The target is a segment of Rhizobium pyruvate carboxylase: MPGAISRVFVSPGQAINADDVLVSTEAMKVETAIHAEENGTIAEVLVKAGDQIDAKDLLVTIAAGSA

The starting binder is an antibody Fv: VH: QVQLVQSGAEVKKPGSSVKVSCKASGGTFDDDDVSWVRQAPGQGLEWMGWIGHGENMTNYAQKFQGRVIITADESSNTAYMELNSLKSEDTAVYYCAKLEEIEDDDSEYSFLLALAIWGQGTMVTVSS VL: DIVLTQTPLSLPVSLGDQASISCRSSQSLLVSNDINALHWYLQKPGQSPKLLIYKASNRASGVPDRFSGSGSGTDFTLKISRVEAEDLGVYFCSQSILSLRNTFGAGTKLELK

The two are predicted to dock like this:
Amino acid sequence: MPGAISRVFVSPGQAINADDVLVSTEAMKVETAIHAEENGTIAEVLVKAGDQIDAKDLLVTIAAGSA
Amino acid sequence: QVQLVQSGAEVKKPGSSVKVSCKASGGTFDDDDVSWVRQAPGQGLEWMGWIGHGENMTNYAQKFQGRVIITADESSNTAYMELNSLKSEDTAVYYCAKLEEIEDDDSEYSFLLALAIWGQGTMVTVSS
Amino acid sequence: DIVLTQTPLSLPVSLGDQASISCRSSQSLLVSNDINALHWYLQKPGQSPKLLIYKASNRASGVPDRFSGSGSGTDFTLKISRVEAEDLGVYFCSQSILSLRNTFGAGTKLELK
């Protein structure tokens, strides 16, 4: 999603389920949540509140495997 | 002082649905997020889901996924929780709670908010 | 899921006593820089829960300083230095680390002996 990161809802090492909220973005005063597509464990969080992003930017990485 | 005022108690039959309202009074939600938590008689607290302002701003407990719908009407300062396909085990007091921004915190992570203001609760009884 | 285990489940006291309540988490609640996603609530008889302590050790607005929270990681403690009648009720710990998906301890009932 193009826009700015509004909020970050996850941290490194966190277990997540599909459809959990990861971050939100704000464009034109509308906040939009971005949800996980699959289960996993967050390896890195590459963004913070206020960062300007493009629709294709990587926001988080997921650790390999189910650990 | 903001107060959260919930709709009145309901008695429902298994298989039906209930929709509980939660209205901010004496102020607004101030774009703060709302969570729904329930408490079965004599038991502890169980988180059901969360809603923020905007698009796709919902997160539901896996246990309730597919049965719960949480919505908000910004013009009326009211949030709603609808629970479908009711079972007797859904008998509980249902609370809405407002997440509070905590000013003395520099945290990068919004999930550190606490449930600062709670509604009075709505008893939902499911029985044959 | 994260399991929070509270002990004791019932804590009989006399007014003026010191009280101590434990909460243990099945996984660490420590989030960078000494921040713990662990909160404490009090539910008085017939009332909704009310926030007492957020992030392990910070008192919510209006909470008397006889309440203090401590601990980090997996082990947390709530202490009341001198119990007053208004402190009676059920105390819950709660974690918020999983994308706002709170879980709660089973509660500790603080009651008169």
């Amino acid at each position: 999603m193009p826009g700015a990161i509004s909020r970050v809802f996850v941290s490194p090492g966190q277990a997540i389920n599909a459809d959990d909220v990861l971050v939100s973005t704000e464009a034109m005063k509308v906040e939009t949540a971005i949800h996980a597509e699959e289960n996993g464990t967050i390896a890195e969080v590459l963004v913070k509140a206020g960062d300007q992003i493009d629709a294709k930017d990587l926001l988080v990485t997921i650790a390999a495997g189910s650990a | 002082q903001v107060q959260l005022v919930q709709s009145g108690a309901e008695v429902k039959k298994p298989g039906s649905s209930v929709k509980v309202s939660c209205k901010a009074s004496g102020g607004t939600f101030d774009d703060d997020d709302v969570s729904w938590v329930r408490q079965a008689p004599g038991q502890g607290l169980e988180w059901m889901g969360w809603i923020g302002h905007g698009e796709n701003m919902t997160n539901y407990a896996q246990k309730f996924q597919g049965r719960v719908i949480i919505t908000a009407d910004e013009s009326s300062n009211t949030a709603y929780m609808e629970l479908n396909s009711l079972k007797s085990e859904d008998t509980a007091v249902y609370y809405c709670a407002k997440l509070e921004e905590i000013e003395d915190d520099d945290s990068e992570y919004s999930f550190l908010l606490a449930l600062a203001i709670w509604g009075q609760g709505t008893m939902v009884t499911v029985s044959s | 899921d994260i399991v929070l285990t509270q002990t004791p489940l019932s804590l009989p006291v006399s007014l003026g006593d010191q009280a101590s309540i434990s909460c243990r988490s099945s996984q660490s609640l420590l989030v960078s820089n000494d921040i713990n996603a662990l909160h404490w609530y009090l539910q008085k008889p017939g009332q909704s829960p009310k926030l007492l302590i957020y992030k392990a050790s910070n008192r919510a607005s209006g909470v008397p300083d006889r309440f203090s929270g401590s601990g980090s990681g997996t082990d947390f403690t709530l202490k009341i230095s001198r119990v007053e009648a208004e402190d009676l009720g059920v105390y819950f710990c709660s974690q918020s680390i999983l994308s706002l998906r709170n879980t709660f301890g089973a509660g500790t009932k603080l009651e008169l002996k």

The site spans target strand residues, including Arg7, Gln14 and Val30 to Ala33, and loop residues, including Phe9, Asp20 and Val21. Numbering is sequential along each chain, and residues marked heavy or light are the antibody's. Every structure and binding outcome here is computed, not measured.

## Heavy 57 and 109

Problem: Heavy Met57 rests against target Ser24 and Glu31 to Ala33, and heavy Tyr109 against Val8, Val10 and Ser11. Will binding weaken after Met57Tyr and Tyr109Gln?

Solution: Yes, predicted binding is far weaker. No reliable pose emerges; a rigid ring may not fit where methionine flexes.

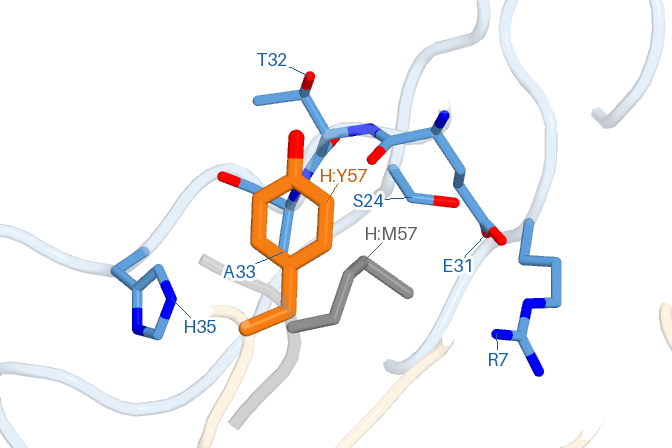
Heavy Met57Tyr overlaid on the parent pose near target Glu31 to Ala33, with the old side chain gray, the new orange and the target blue. Throughout, dashed lines are the polar contacts of just the one model drawn; the discussion ignores those that don't recur across predictions.

## Heavy 54, light 101

Problem: Heavy Gly54 grazes target Glu31, and light Arg101 forms a salt bridge with Asp20. What is your verdict on Gly54Asp with Arg101Ser?

Solution: Strongly unfavourable in the prediction, with no dependable pose. Serine cannot keep the salt bridge, and aspartate may repel Glu31.

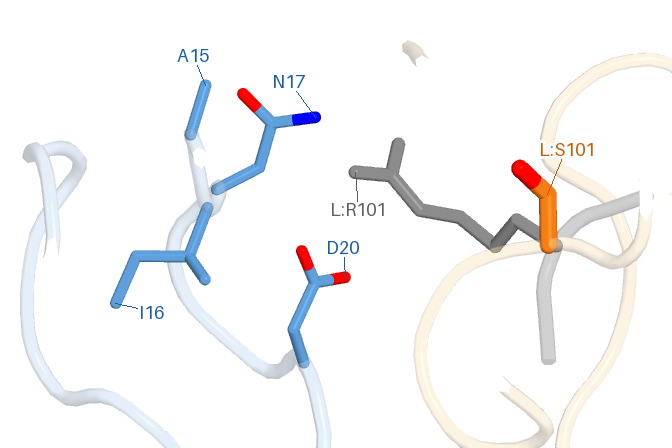
Light Arg101Ser near target Asp20.

## Heavy 59, light 99

Problem: Heavy Asn59 contacts target Val21, and light Ser99 brushes Phe9. Do Asn59Leu and Ser99Asn improve the binder?

Solution: It appears so, and this variant becomes the parent sequence. Leu59 lies against Asp19, heavy Trp50 picks up Val21, and Asn99 still only brushes Phe9. Better nonpolar packing may outweigh losses elsewhere, including heavy Ser110's backbone hydrogen bond to Val8.

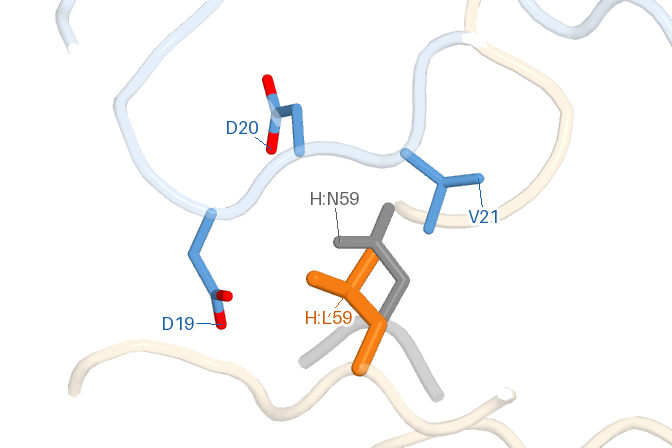
Heavy Asn59Leu beside target Asp19, Asp20 and Val21.

## Heavy 55 and 56

Problem: Heavy Glu55 touches target Val30 and Thr32 and pairs backbones with Glu31 and Ala33; heavy Asn56 touches Ala33 and makes a backbone hydrogen bond to His35. How does Glu55Phe with Asn56Thr compare with the parent sequence?

Solution: It probably underperforms badly. No pose is convincing, perhaps because the new side chains distort the loop behind those bonds.

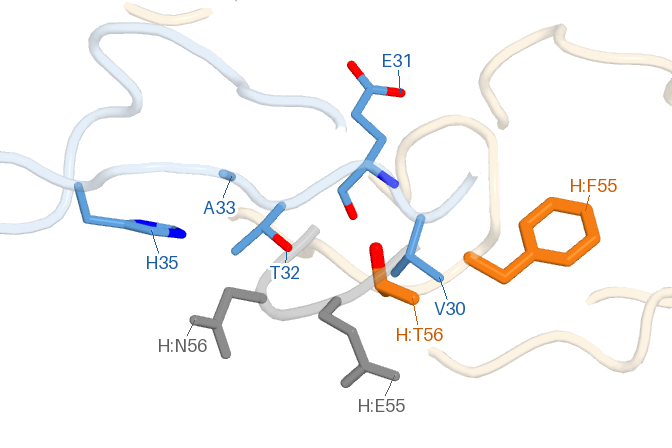
Heavy Glu55Phe and Asn56Thr overlaid on the parent pose along target Val30 to His35.

## Heavy 55, light 98

Problem: Heavy Glu55 lines the target's Glu31 strand, and light Leu98 leans on Gln14. Will Glu55Ile and Leu98Pro loosen binding?

Solution: Yes, greatly, in the model, which finds no trustworthy pose. Both replacements restrict the backbone and could bend their loops.

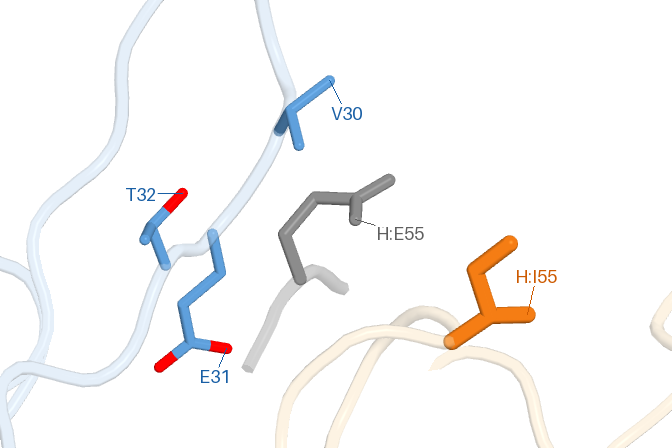
Heavy Glu55Ile overlaid on the parent pose by target Val30 to Thr32.

## Heavy 55, 59 and 111

Problem: Heavy Glu55 pairs with the target strand, heavy Leu59 meets Asp19, and heavy Phe111 covers Arg7 and Phe9. How would you judge Glu55Gly, Leu59Asn and Phe111Leu?

Solution: Unfavourable; predicted binding drops sharply. The pose shifts, positions 55 and 59 lose steady contact, and Leu111 lands on Phe9 and Val10. Glycine may be too flexible to hold the pairing.

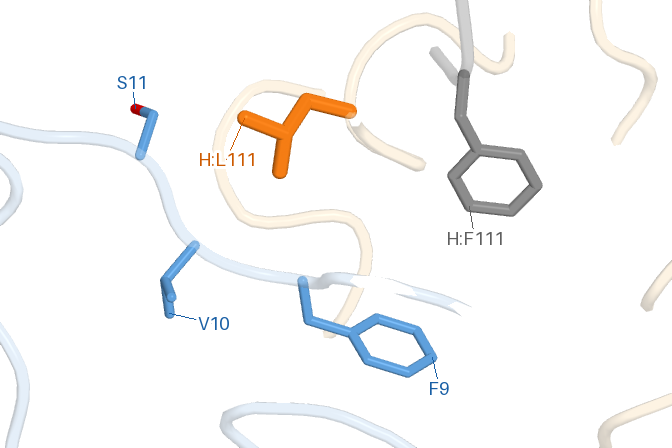
Heavy Phe111Leu near target Phe9 to Ser11, with the parent overlaid on the new pose.

## Heavy 50 and 111

Problem: Heavy Trp50 sits on target Val21, and heavy Phe111 on Arg7 and Phe9. Are Trp50Tyr and Phe111Ile an improvement?

Solution: It appears not; predicted binding is much worse. Tyr50 only skims Arg7, while Ile111 keeps Arg7 and gains a backbone bond to Val8. These smaller residues leave Val21 and Phe9, probably costing hydrophobic burial.

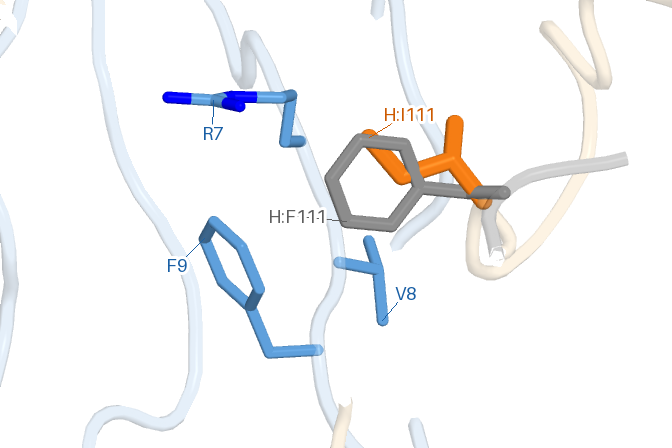
Heavy Phe111Ile beside target Arg7 to Phe9.

## Heavy 33 and 109, light 98

Problem: Heavy Asp33 pairs its charge with target Arg7, heavy Tyr109 now just grazes Ser11, and light Leu98 touches Gln14. How do Asp33Tyr, Tyr109Glu and Leu98Trp measure up?

Solution: They probably fall far short of the parent sequence. Tyr33 hydrogen-bonds to Arg7 and touches Phe9, Glu109 skims Val8, and Trp98 keeps Gln14. The added contacts may not repay the lost salt bridge.

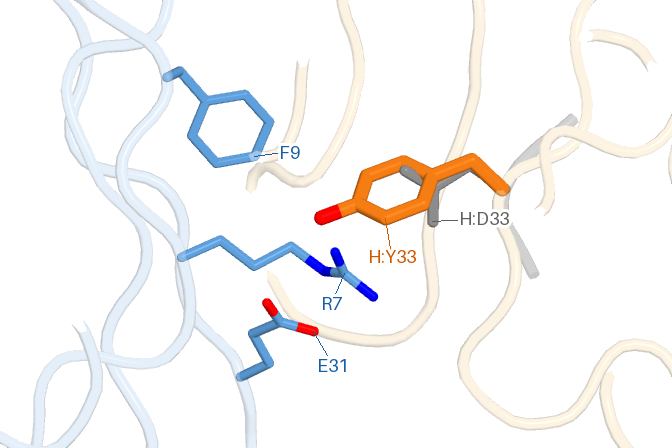
Heavy Asp33Tyr with target Arg7, Phe9 and Glu31.

## Heavy 54 and 109

Problem: Heavy Gly54 and Tyr109 make glancing contact with target Glu31 and Ser11, respectively. Will Gly54Ala and Tyr109Asn weaken binding?

Solution: Yes, predicted binding is far weaker, without a credible pose. Such slight contacts don't explain this; glycine may be needed for the loop's turn.

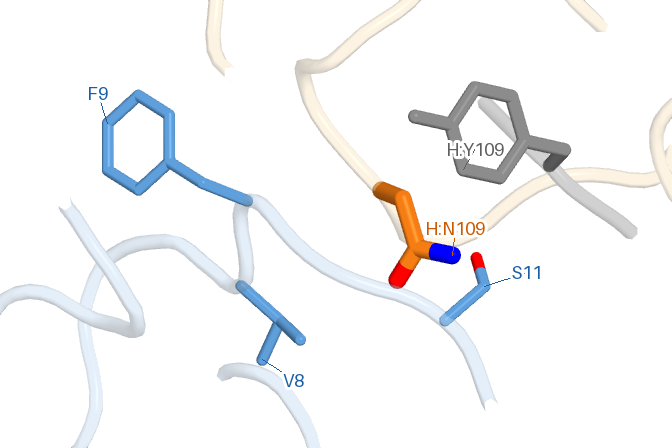
Heavy Tyr109Asn overlaid on the parent pose near target Val8, Phe9 and Ser11.

## Heavy 53 and 55

Problem: Heavy His53 brushes target Glu31, whose backbone bonds to heavy Glu55. What verdict do His53Phe and Glu55Gly deserve?

Solution: Unfavourable; modelled binding falls steeply. No pose is reliable, again consistent with glycine loosening the strand pairing.

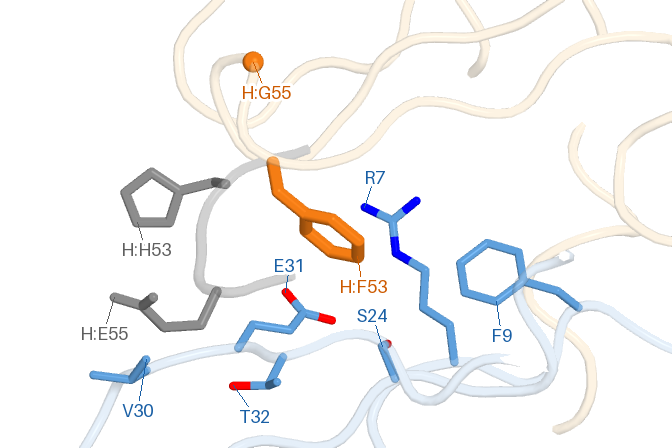
Heavy His53Phe and Glu55Gly near target Val30 to Thr32.

## Heavy 59, light 98 and 100

Problem: Heavy Leu59 touches target Asp19, light Leu98 touches Gln14, and light Leu100 touches Phe9 and Val21. Do Leu59Phe, Leu98Phe and Leu100Phe help?

Solution: It appears not; predicted binding worsens greatly. The rings keep those partners and Phe59 adds Asp20, but light Arg101 stops packing against Asp20. Crowding is a possible cause.

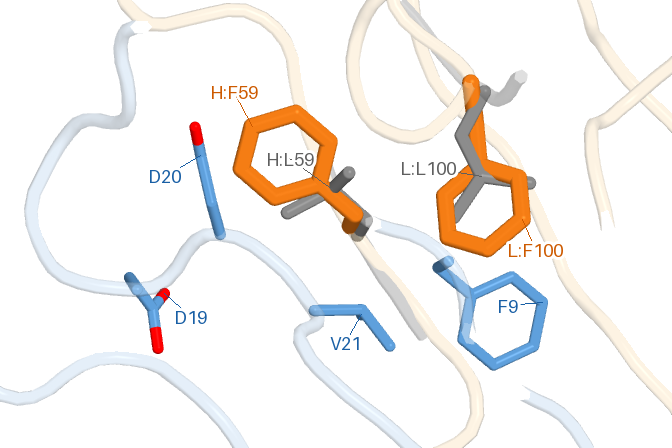
Light Leu100Phe and heavy Leu59Phe around target Phe9 and Asp19 to Val21.

## Light 97 and 98

Problem: Light Ile97 skims target Gln14, and light Leu98 rests on it. How does Ile97Leu with Leu98Arg compare with the parent sequence?

Solution: It probably matches it, and is not kept. Leu97 lies against Gln14 and makes a backbone hydrogen bond to it; Arg98 bonds to Ala15's backbone and forms a salt bridge with Asp20. The cost of shedding water may cancel these gains.

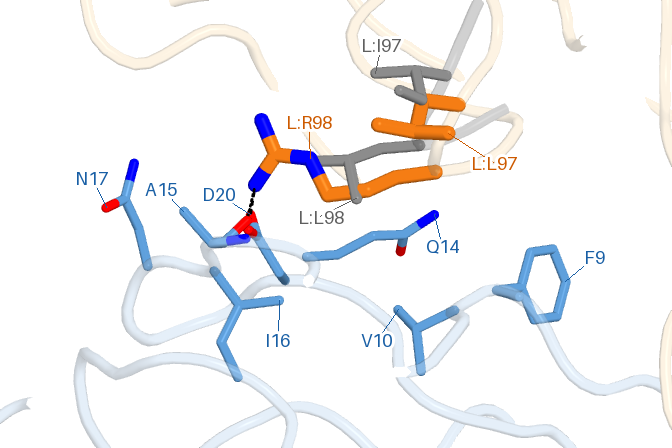
Light Leu98Arg and Ile97Leu near target Gln14, Ala15 and Asp20.

## Heavy 58 and 109

Problem: Heavy Thr58 grazes target His35, and heavy Tyr109 grazes Ser11. Will Thr58Asp and Tyr109Arg reduce binding?

Solution: Yes, a large drop is predicted, with no settled pose. The old contacts are too faint to explain why.

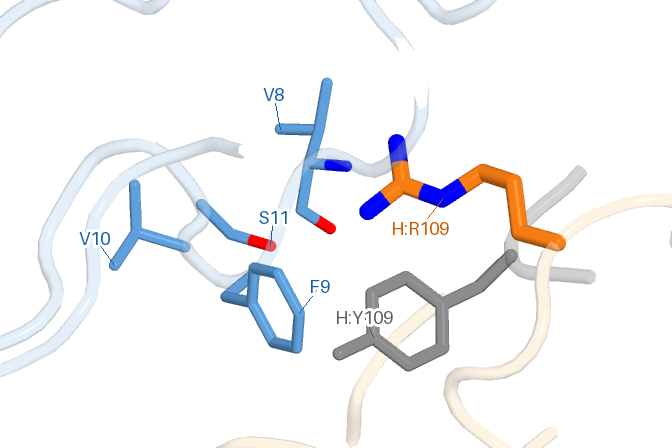
Heavy Tyr109Arg overlaid on the parent pose by target Val8 to Ser11.

## Heavy 56 and 58, light 100

Problem: Heavy Asn56 contacts target Ala33 and His35, heavy Thr58 skims His35, and light Leu100 spans Phe9 and Val21. How would you rate Asn56Lys, Thr58His and Leu100Met?

Solution: Unfavourable; computed binding falls a long way. Lys56 keeps the His35 bond but loses Ala33, and His58 stays marginal. Met100 and heavy Trp50 both leave Val21, which plausibly matters.

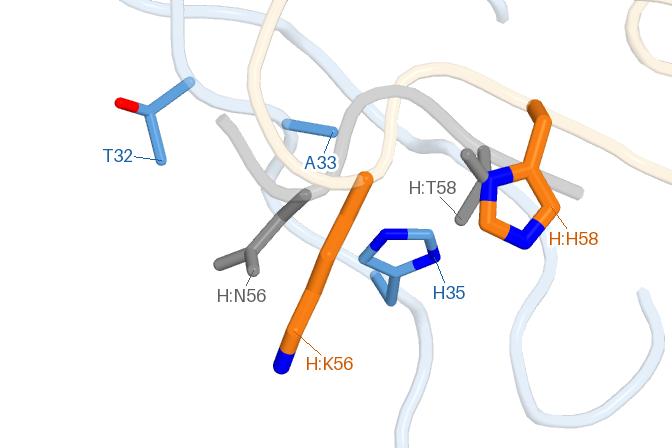
Heavy Asn56Lys and Thr58His beside target Thr32, Ala33 and His35.

## Heavy 55 and 56, light 97

Problem: Heavy Glu55 and Asn56 bond to the target's Glu31 to His35 stretch, while light Ile97 brushes Gln14. Is the binder better with Glu55Gly, Asn56Gly and Ile97Leu?

Solution: It appears not; predicted binding is far worse. The pose shifts and those hydrogen bonds vanish, while Leu97 still only brushes Gln14. The glycines probably leave the loop too floppy.

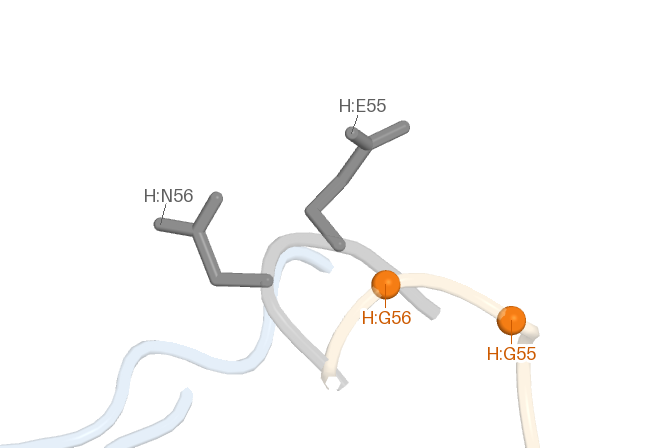
Heavy Glu55Gly and Asn56Gly, with the parent overlaid on the new pose and no target residue close enough to draw.

## Heavy 53 and 109, light 100

Problem: Heavy His53 and Tyr109 lightly touch target Glu31 and Ser11, respectively, and light Leu100 covers Phe9 and Val21. How do His53Asn, Tyr109Phe and Leu100Ile compare with the parent sequence?

Solution: They probably outperform it, and all are kept. Asn53 stays marginal, Phe109 has no steady contact, and Ile100 keeps both partners. Light Ile97 now packs against Gln14 and light Leu98 reaches Ile16, suggesting a better-seated loop, though no single mutation can take the credit.

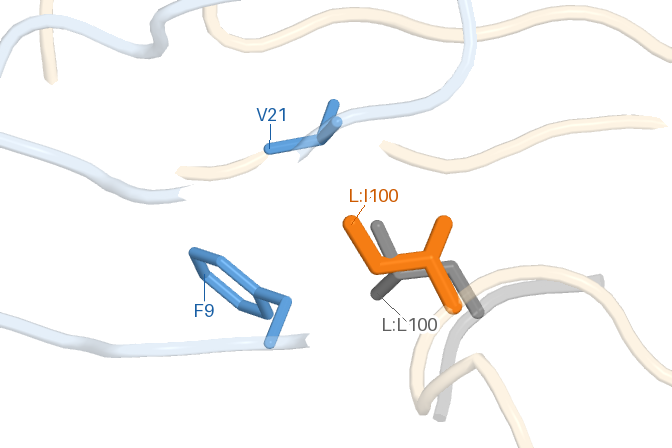
Light Leu100Ile against target Phe9 and Val21.

## What the target wants

The best design carries heavy His53Asn, Asn59Leu and Tyr109Phe with light Ser99Asn and Leu100Ile, and is predicted to bind far better than the start: VH: QVQLVQSGAEVKKPGSSVKVSCKASGGTFDDDDVSWVRQAPGQGLEWMGWIGNGENMTLYAQKFQGRVIITADESSNTAYMELNSLKSEDTAVYYCAKLEEIEDDDSEFSFLLALAIWGQGTMVTVSS VL: DIVLTQTPLSLPVSLGDQASISCRSSQSLLVSNDINALHWYLQKPGQSPKLLIYKASNRASGVPDRFSGSGSGTDFTLKISRVEAEDLGVYFCSQSILNIRNTFGAGTKLELK

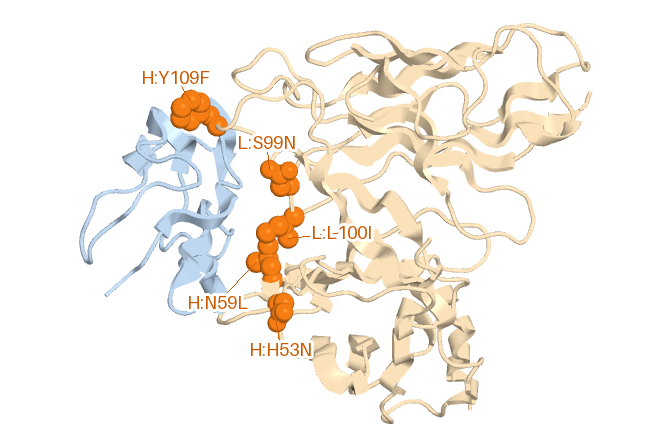
The final complex, with the target pale blue, the binder pale orange and mutated side chains as orange spheres.

Because the mutations came in groups, each preference is an inference. The predictions favor keeping heavy Gly54, Glu55, Asn56 and Met57, the loop that lies along target Val30 to His35. They favor hydrophobic cover for Phe9 and Val21 from heavy Trp50, heavy Phe111 and a branched aliphatic residue at light 100, with leucine nearby at heavy 59. Opposite charges complete the site: heavy Asp33 for Arg7 and light Arg101 for Asp20.

Light 97 and 98 allow some variation near Gln14, and heavy 109 fares best as an aromatic, perhaps to support its own loop. The predictions argue against glycine at heavy 55, small polar or charged residues at heavy 109, and loading heavy 59, light 98 and light 100 with rings together.